Engineer: The target is the copper chaperone NosL from Flavobacterium: MRVLYRILLFFSFIFSLSCGSDKPQPIKLNIDSCDFCKMTISNPQFSCQIITDKGRCYKFDDLSCLLQYIRNTKIKAVYVSDYLNKNMISANDGFFVKHINFKSPMNGNIACFSNLKESKKYQSKLHTDVLNWKELTQIYKSY

The starting nanobody, numbered sequentially along the chain, is: QVQLQESGGGLVQPGGSLRLSCAASGTFEFSWFVGWYRQAPGKERELVASISILGRTNYAESVEGRFTISRDNVKNTLYLQMNSLKPEDTAMYYCRDTDTDSWGQGTQVTVSS

Analyst: All structures and binding outcomes here are computed predictions, not measurements.

Engineer: The first mutant changes Phe30 to Leu in the binder's CDR1. The phenylalanine packs on the target's Tyr140 and makes a backbone hydrogen bond with its Lys98. What happens?

Analyst: Predicted affinity is lower. Leucine rests against the target's Tyr143 instead, and the binder's Trp32 loses its hydrogen bond to Tyr140. An aromatic ring may help hold this edge together.

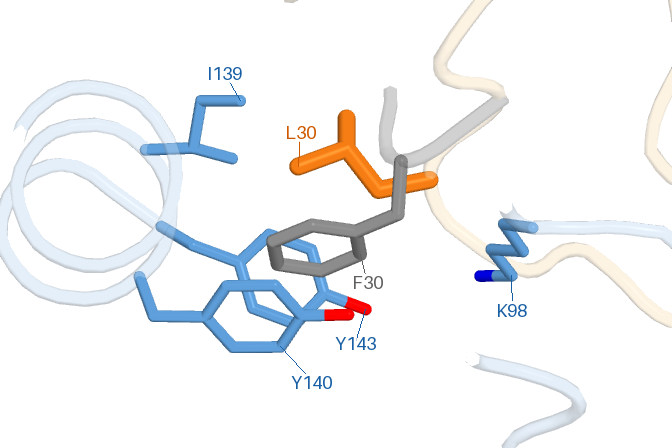
Phe30 to Leu near the target's Lys98, Tyr140 and Tyr143, with the old side chain gray, the new one orange and target residues blue. Each close-up shows one of several predicted models, with close polar atoms joined by dashes; the text follows the consensus of the predictions, so the two can differ.

Engineer: What about Asp101 to Ser in CDR3, where the aspartate only grazes the target's Ile100?

Analyst: The prediction is about level. Serine is just as peripheral, and neighboring CDR3 contacts reshuffle without a net gain.

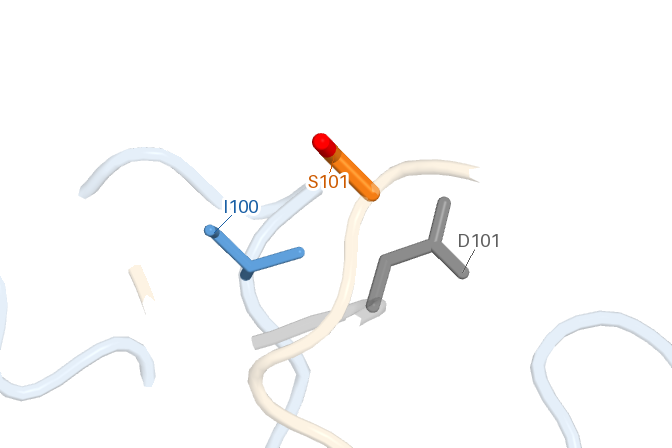
Asp101 to Ser beside the target's Ile100.

Engineer: And Phe30 to Asn, replacing the ring that lies on the target's Tyr140?

Analyst: It comes out behind in the prediction. The backbone bond with Lys98 survives, but the packing goes, as does the binder's Trp32 bond to Tyr140. A small amide probably cannot cover that aromatic surface.

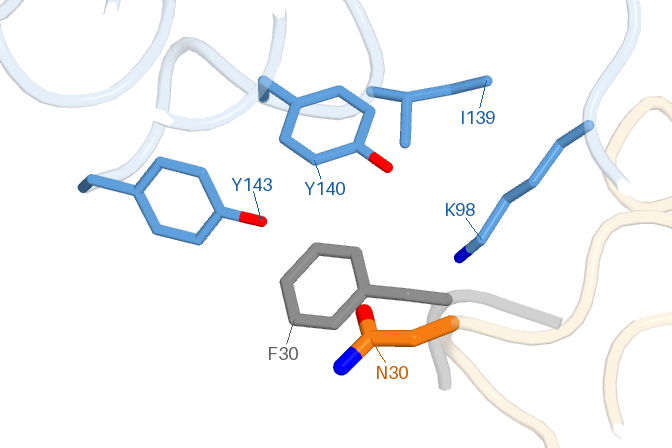
Phe30 to Asn near the target's Lys98 and Tyr140.

Engineer: Suppose Phe30 to Tyr, at that same spot, comes with Arg96 to Leu in CDR3, where the arginine brushes the target's His127?

Analyst: Predicted affinity hardly moves. Tyrosine keeps phenylalanine's contacts and adds the target's Ile139, while leucine finds no lasting partner. The similar ring seems tolerated, though the edits could offset each other.

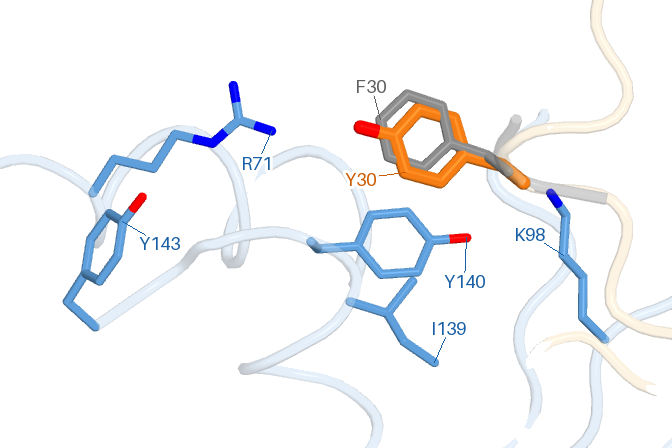
Phe30 to Tyr near the target's Lys98, Ile139 and Tyr140.

Engineer: Next are Ile53 to Tyr in CDR2 and Thr100 to Met in CDR3. The isoleucine packs on the target's Ile139, and the threonine skims its Ile100.

Analyst: The pair is computed to be unfavorable. Both new residues keep those contacts, but the binder's Ser52 loses the target's Asp129, and its Leu54 loses Leu131. Tyrosine's bulk may displace CDR2, although neither edit is tested alone.

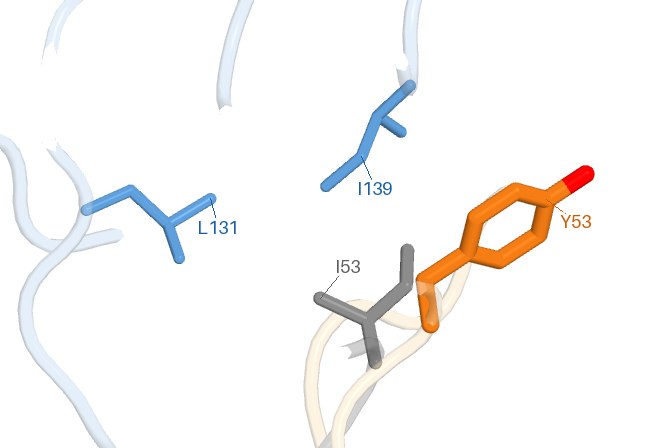
Ile53 to Tyr beside the target's Leu131 and Ile139.

Engineer: How about Leu54 to Gly with Arg56 to Ser, both in CDR2? The leucine lies against the target's Leu131, Glu135 and Ile139, and the arginine forms salt bridges with Asp129 and Glu135.

Analyst: This mutant is far less likely to bind, by the model, which cannot place it with confidence. Removing hydrophobic packing and charge pairing together probably leaves the loop little grip.

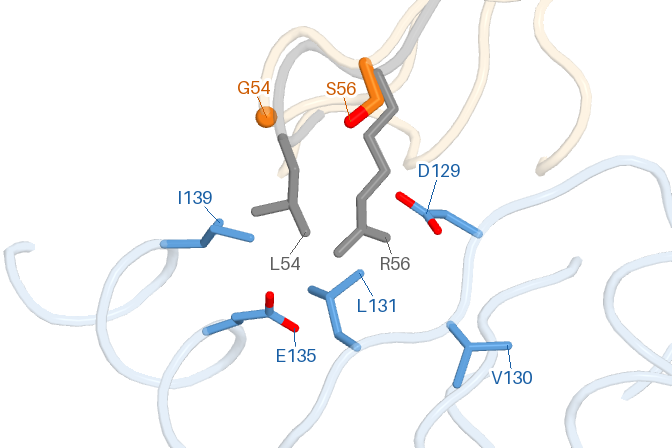
Leu54 to Gly and Arg56 to Ser, laid onto the earlier pose near the target's Asp129, Leu131, Glu135 and Ile139.

Engineer: Take Phe30 to Trp with Asp99 to Asn. Phe30 sits on the target's Tyr140, while Asp99 in CDR3 packs and forms a salt bridge with its Lys98 and bonds backbone to backbone with its Ile100.

Analyst: Together they lower predicted affinity. Tryptophan makes no stable contact, asparagine only brushes the target, and the binder's Trp32 loses its Tyr140 bond. The larger ring may fit poorly, but the two effects can't be separated.

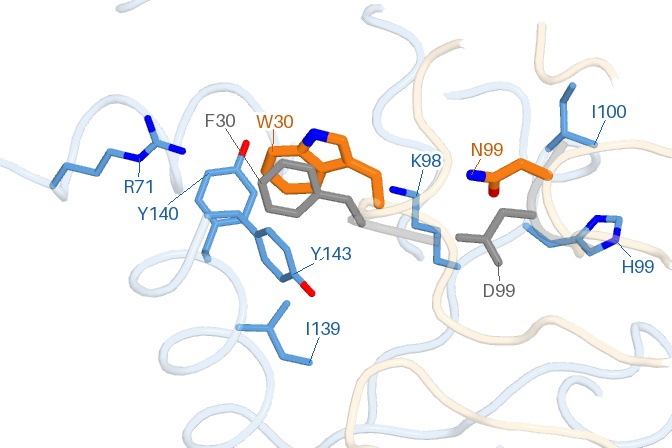
Phe30 to Trp and Asp99 to Asn near the target's Lys98, Ile100 and Tyr140.

Engineer: What does Arg56 to His do, given the arginine's salt bridges with the target's Asp129 and Glu135?

Analyst: The prediction puts it behind. Histidine scarcely reaches either carboxylate, probably because it is shorter and mostly uncharged.

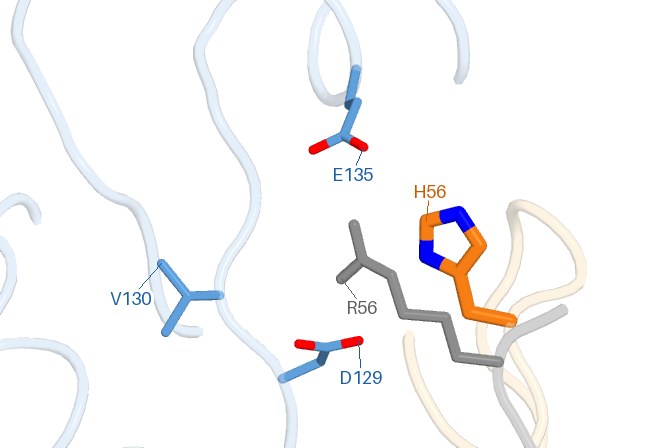
Arg56 to His near the target's Asp129 and Glu135.

Engineer: And Thr98 to Ser in CDR3? The threonine packs on the target's His127 and has a backbone hydrogen bond with its His99.

Analyst: Predicted affinity is higher, making this the running best. Serine packs and hydrogen-bonds with the target's Thr128. The binder's Arg96 now bonds to the backbone of Leu126 and His127, and its Asp101 meets His99, though Phe30 loses its contacts. Dropping a methyl group may let CDR3 settle against this target loop.

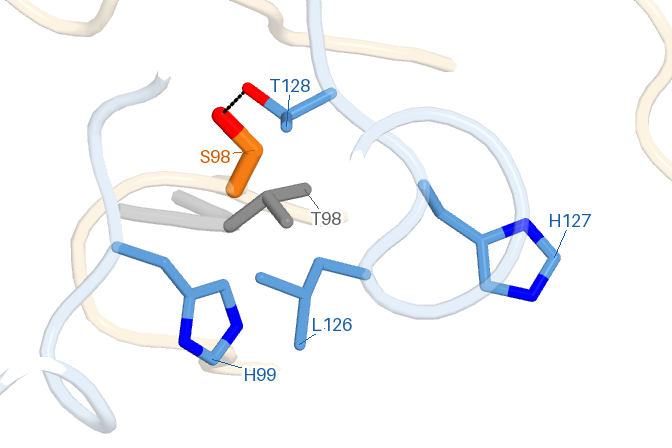
Thr98 to Ser near the target's His99, His127 and Thr128.

Engineer: On that background, consider Phe33 to Leu in CDR1 with Arg96 to Thr. The ring packs on the target's His127 and Thr128, and the arginine makes those new backbone bonds.

Analyst: The combination is computed to be strongly unfavorable. Leucine makes only glancing contact, threonine nothing lasting, and the binder shifts position. Losing arginine's long reach could contribute, but neither edit is isolated.

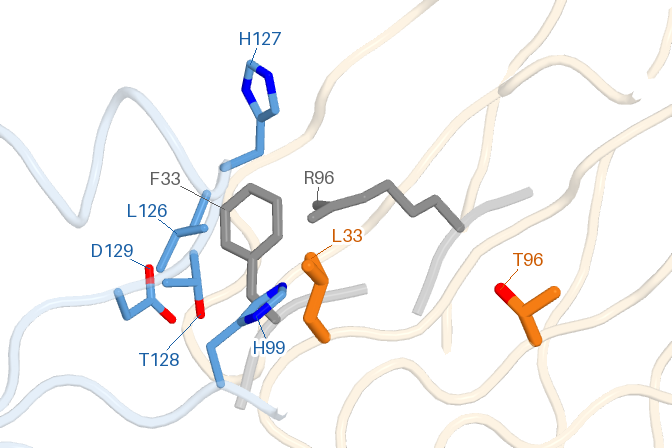
Phe33 to Leu and Arg96 to Thr near the target's Leu126, His127 and Thr128.

Engineer: What about Asp101 to Tyr, now that the aspartate rests on the target's His99?

Analyst: Predicted affinity is much lower. Tyrosine packs on the target's Ile100 and hydrogen-bonds to its Asn101, but the binder's Arg96 and Ser98 lose their hydrogen bonds. The large ring seems to pull CDR3 out of its arrangement.

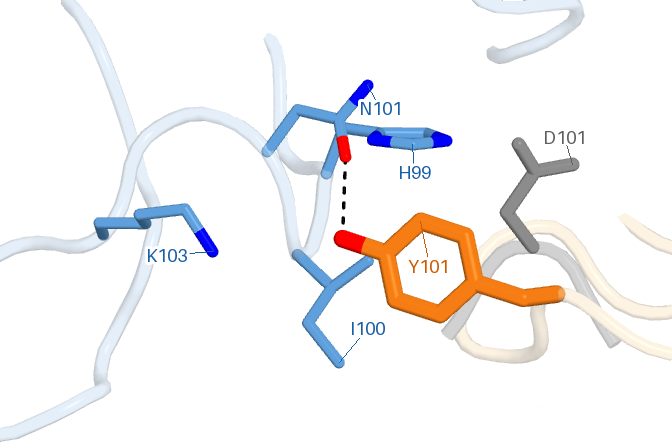
Asp101 to Tyr near the target's His99, Ile100 and Asn101.

Engineer: Then Asp99 to Ser, where the aspartate pairs with the target's Lys98 and bonds to the Ile100 backbone?

Analyst: It falls far behind in the prediction. Serine keeps the backbone bond and some Lys98 packing, without the salt bridge. Its shorter side chain may make a poorer polar partner, though the contacts don't settle whether size or charge matters.

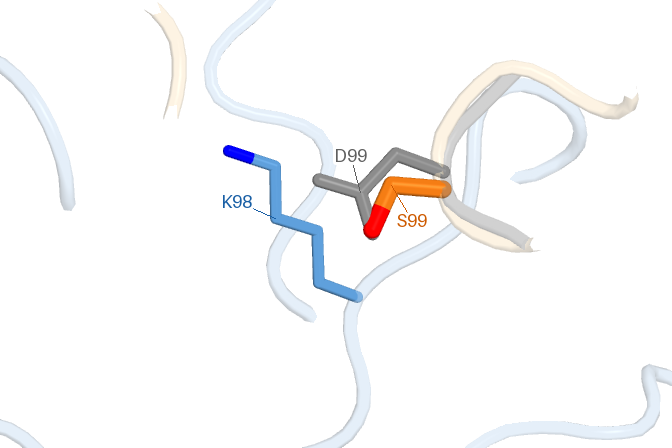
Asp99 to Ser beside the target's Lys98.

Engineer: Another mutant combines Phe28 to Leu in CDR1 with Asp99 to Asn. Phe28 has no regular target contact, and Asp99 holds Lys98 and Ile100 as before.

Analyst: This one is more likely to bind, by the model, and both edits join the running best. Leu28 stays off the target. Asparagine keeps the packing and backbone bond, so the salt bridge is dispensable here, and aspartate's shape may matter more than its charge. The binder's Tyr37 gains a hydrogen bond to the target's His127, but neither edit can be credited alone.

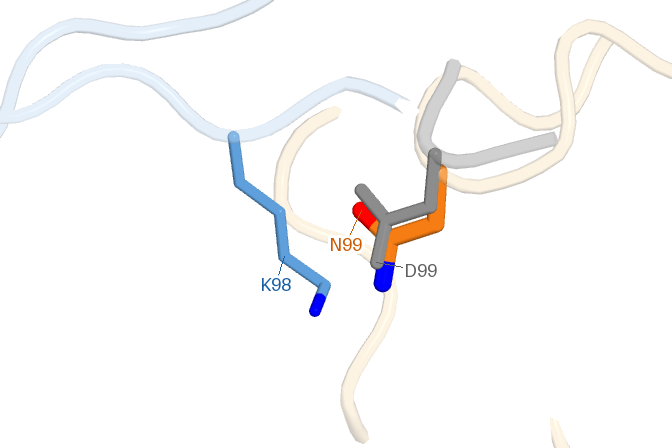
Asp99 to Asn beside the target's Lys98.

Engineer: How does Phe33 to Val fare by itself, replacing the ring on the target's His127 and Thr128?

Analyst: It comes out ahead in the prediction and becomes the running best. Valine packs on Thr128 and Asp129, although the binder's Tyr37 bond is lost. A compact, branched side chain may fit this loop more comfortably.

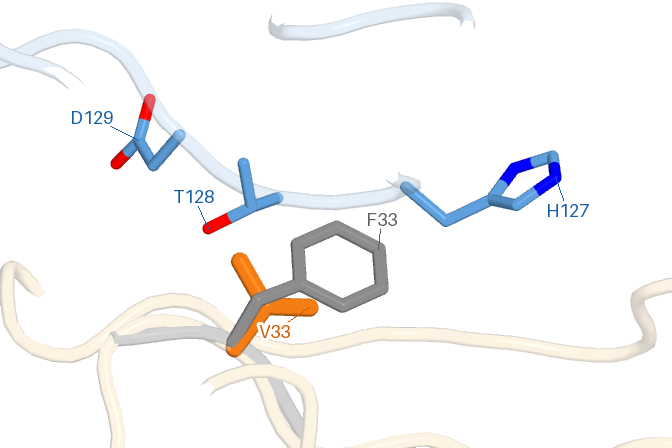
Phe33 to Val near the target's His127, Thr128 and Asp129.

Engineer: And Trp32 to Phe in CDR1? The tryptophan packs on the target's Phe96, Val97, Lys98, Ile110, Leu131, Leu136 and Tyr140, and hydrogen-bonds to Tyr140.

Analyst: The edit is computed to be unfavorable. Phenylalanine loses Phe96, Ile110 and Tyr140. It probably underfills this largely hydrophobic pocket, and it lacks the indole NH for hydrogen bonding.

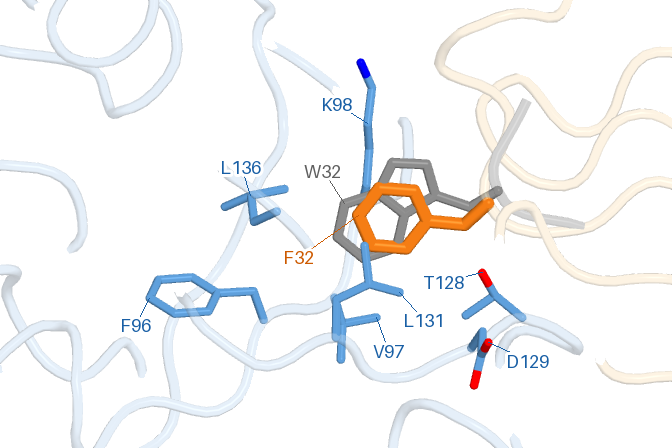
Trp32 to Phe among the target's Phe96, Val97, Lys98, Leu131 and Leu136.

Engineer: What about Arg56 to Leu, at the salt bridges with the target's Asp129 and Glu135?

Analyst: Predicted affinity drops sharply. Leucine makes no persistent contact. As with histidine, the acidic pair likely misses a long, positive partner.

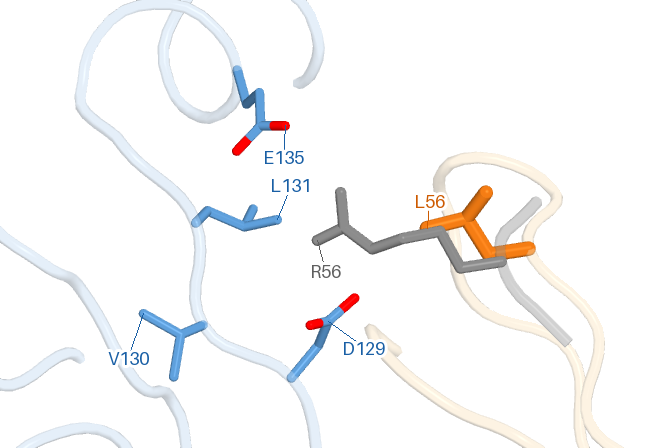
Arg56 to Leu near the target's Asp129 and Glu135.

Engineer: And Leu54 to Lys, where the leucine packs on the target's Leu131, Glu135 and Ile139?

Analyst: By the model, it is much less likely to bind. Lysine forms a salt bridge with Glu135 and hydrogen bonds with Asp129 and Val130, but the pose moves. The binder's Arg56 loses Glu135, and its Trp32 loses Ile110. Lysine may compete with the arginine while giving up hydrophobic packing.

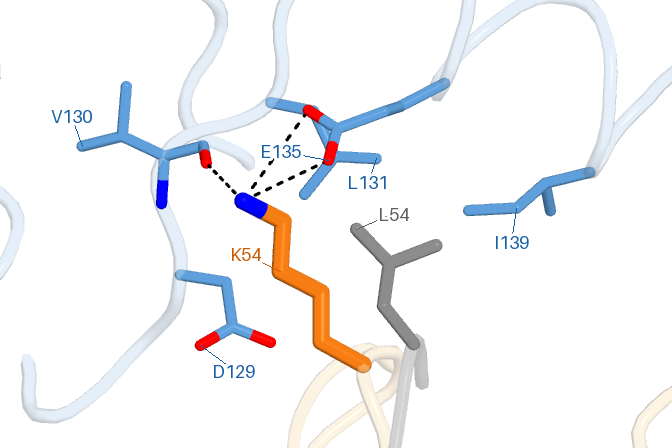
Leu54 to Lys near the target's Asp129, Val130, Leu131 and Glu135.

Engineer: Which design is best overall?

Analyst: The one carrying Phe28 to Leu, Phe33 to Val, Thr98 to Ser and Asp99 to Asn. Its interface is modelled with confidence, and its predicted affinity is far higher than the start's.

Its sequence is: QVQLQESGGGLVQPGGSLRLSCAASGTLEFSWVVGWYRQAPGKERELVASISILGRTNYAESVEGRFTISRDNVKNTLYLQMNSLKPEDTAMYYCRDSNTDSWGQGTQVTVSS

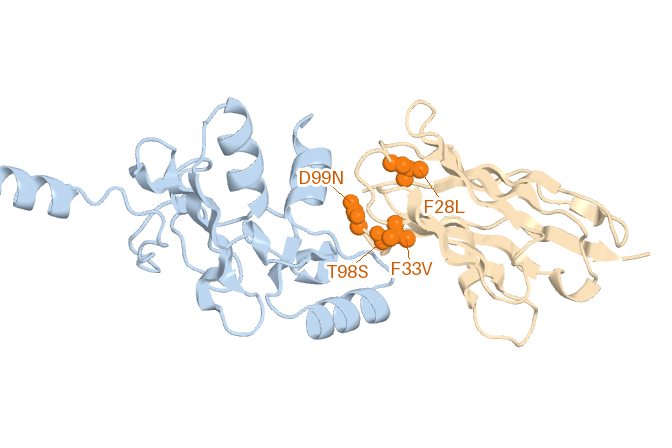
The final complex, with the target pale blue, the binder pale orange and side chains that differ from the start as orange spheres.

Engineer: So what does this target want from a binder?

Analyst: In CDR1, the predictions favor Trp32 filling the hydrophobic pocket, phenylalanine or perhaps tyrosine at 30 beside the target's Tyr140, and compact valine at 33. In CDR2, they favor aliphatic Ile53 and Leu54 against the target's Leu131 and Ile139 patch, with Ser52 bonding to Asp129 and Arg56 bridging Asp129 and Glu135. In CDR3, they favor small, polar Ser98 at the target's Thr128, Arg96 reaching the Leu126 and His127 backbone, and asparagine or aspartate at 99 against Lys98.

They weigh against shrinking the binder's Trp32, removing Arg56's charge, or placing leucine or asparagine at 30, lysine at 54, serine at 99 or tyrosine at 101. New contacts appear to help little when they disturb those already holding the interface.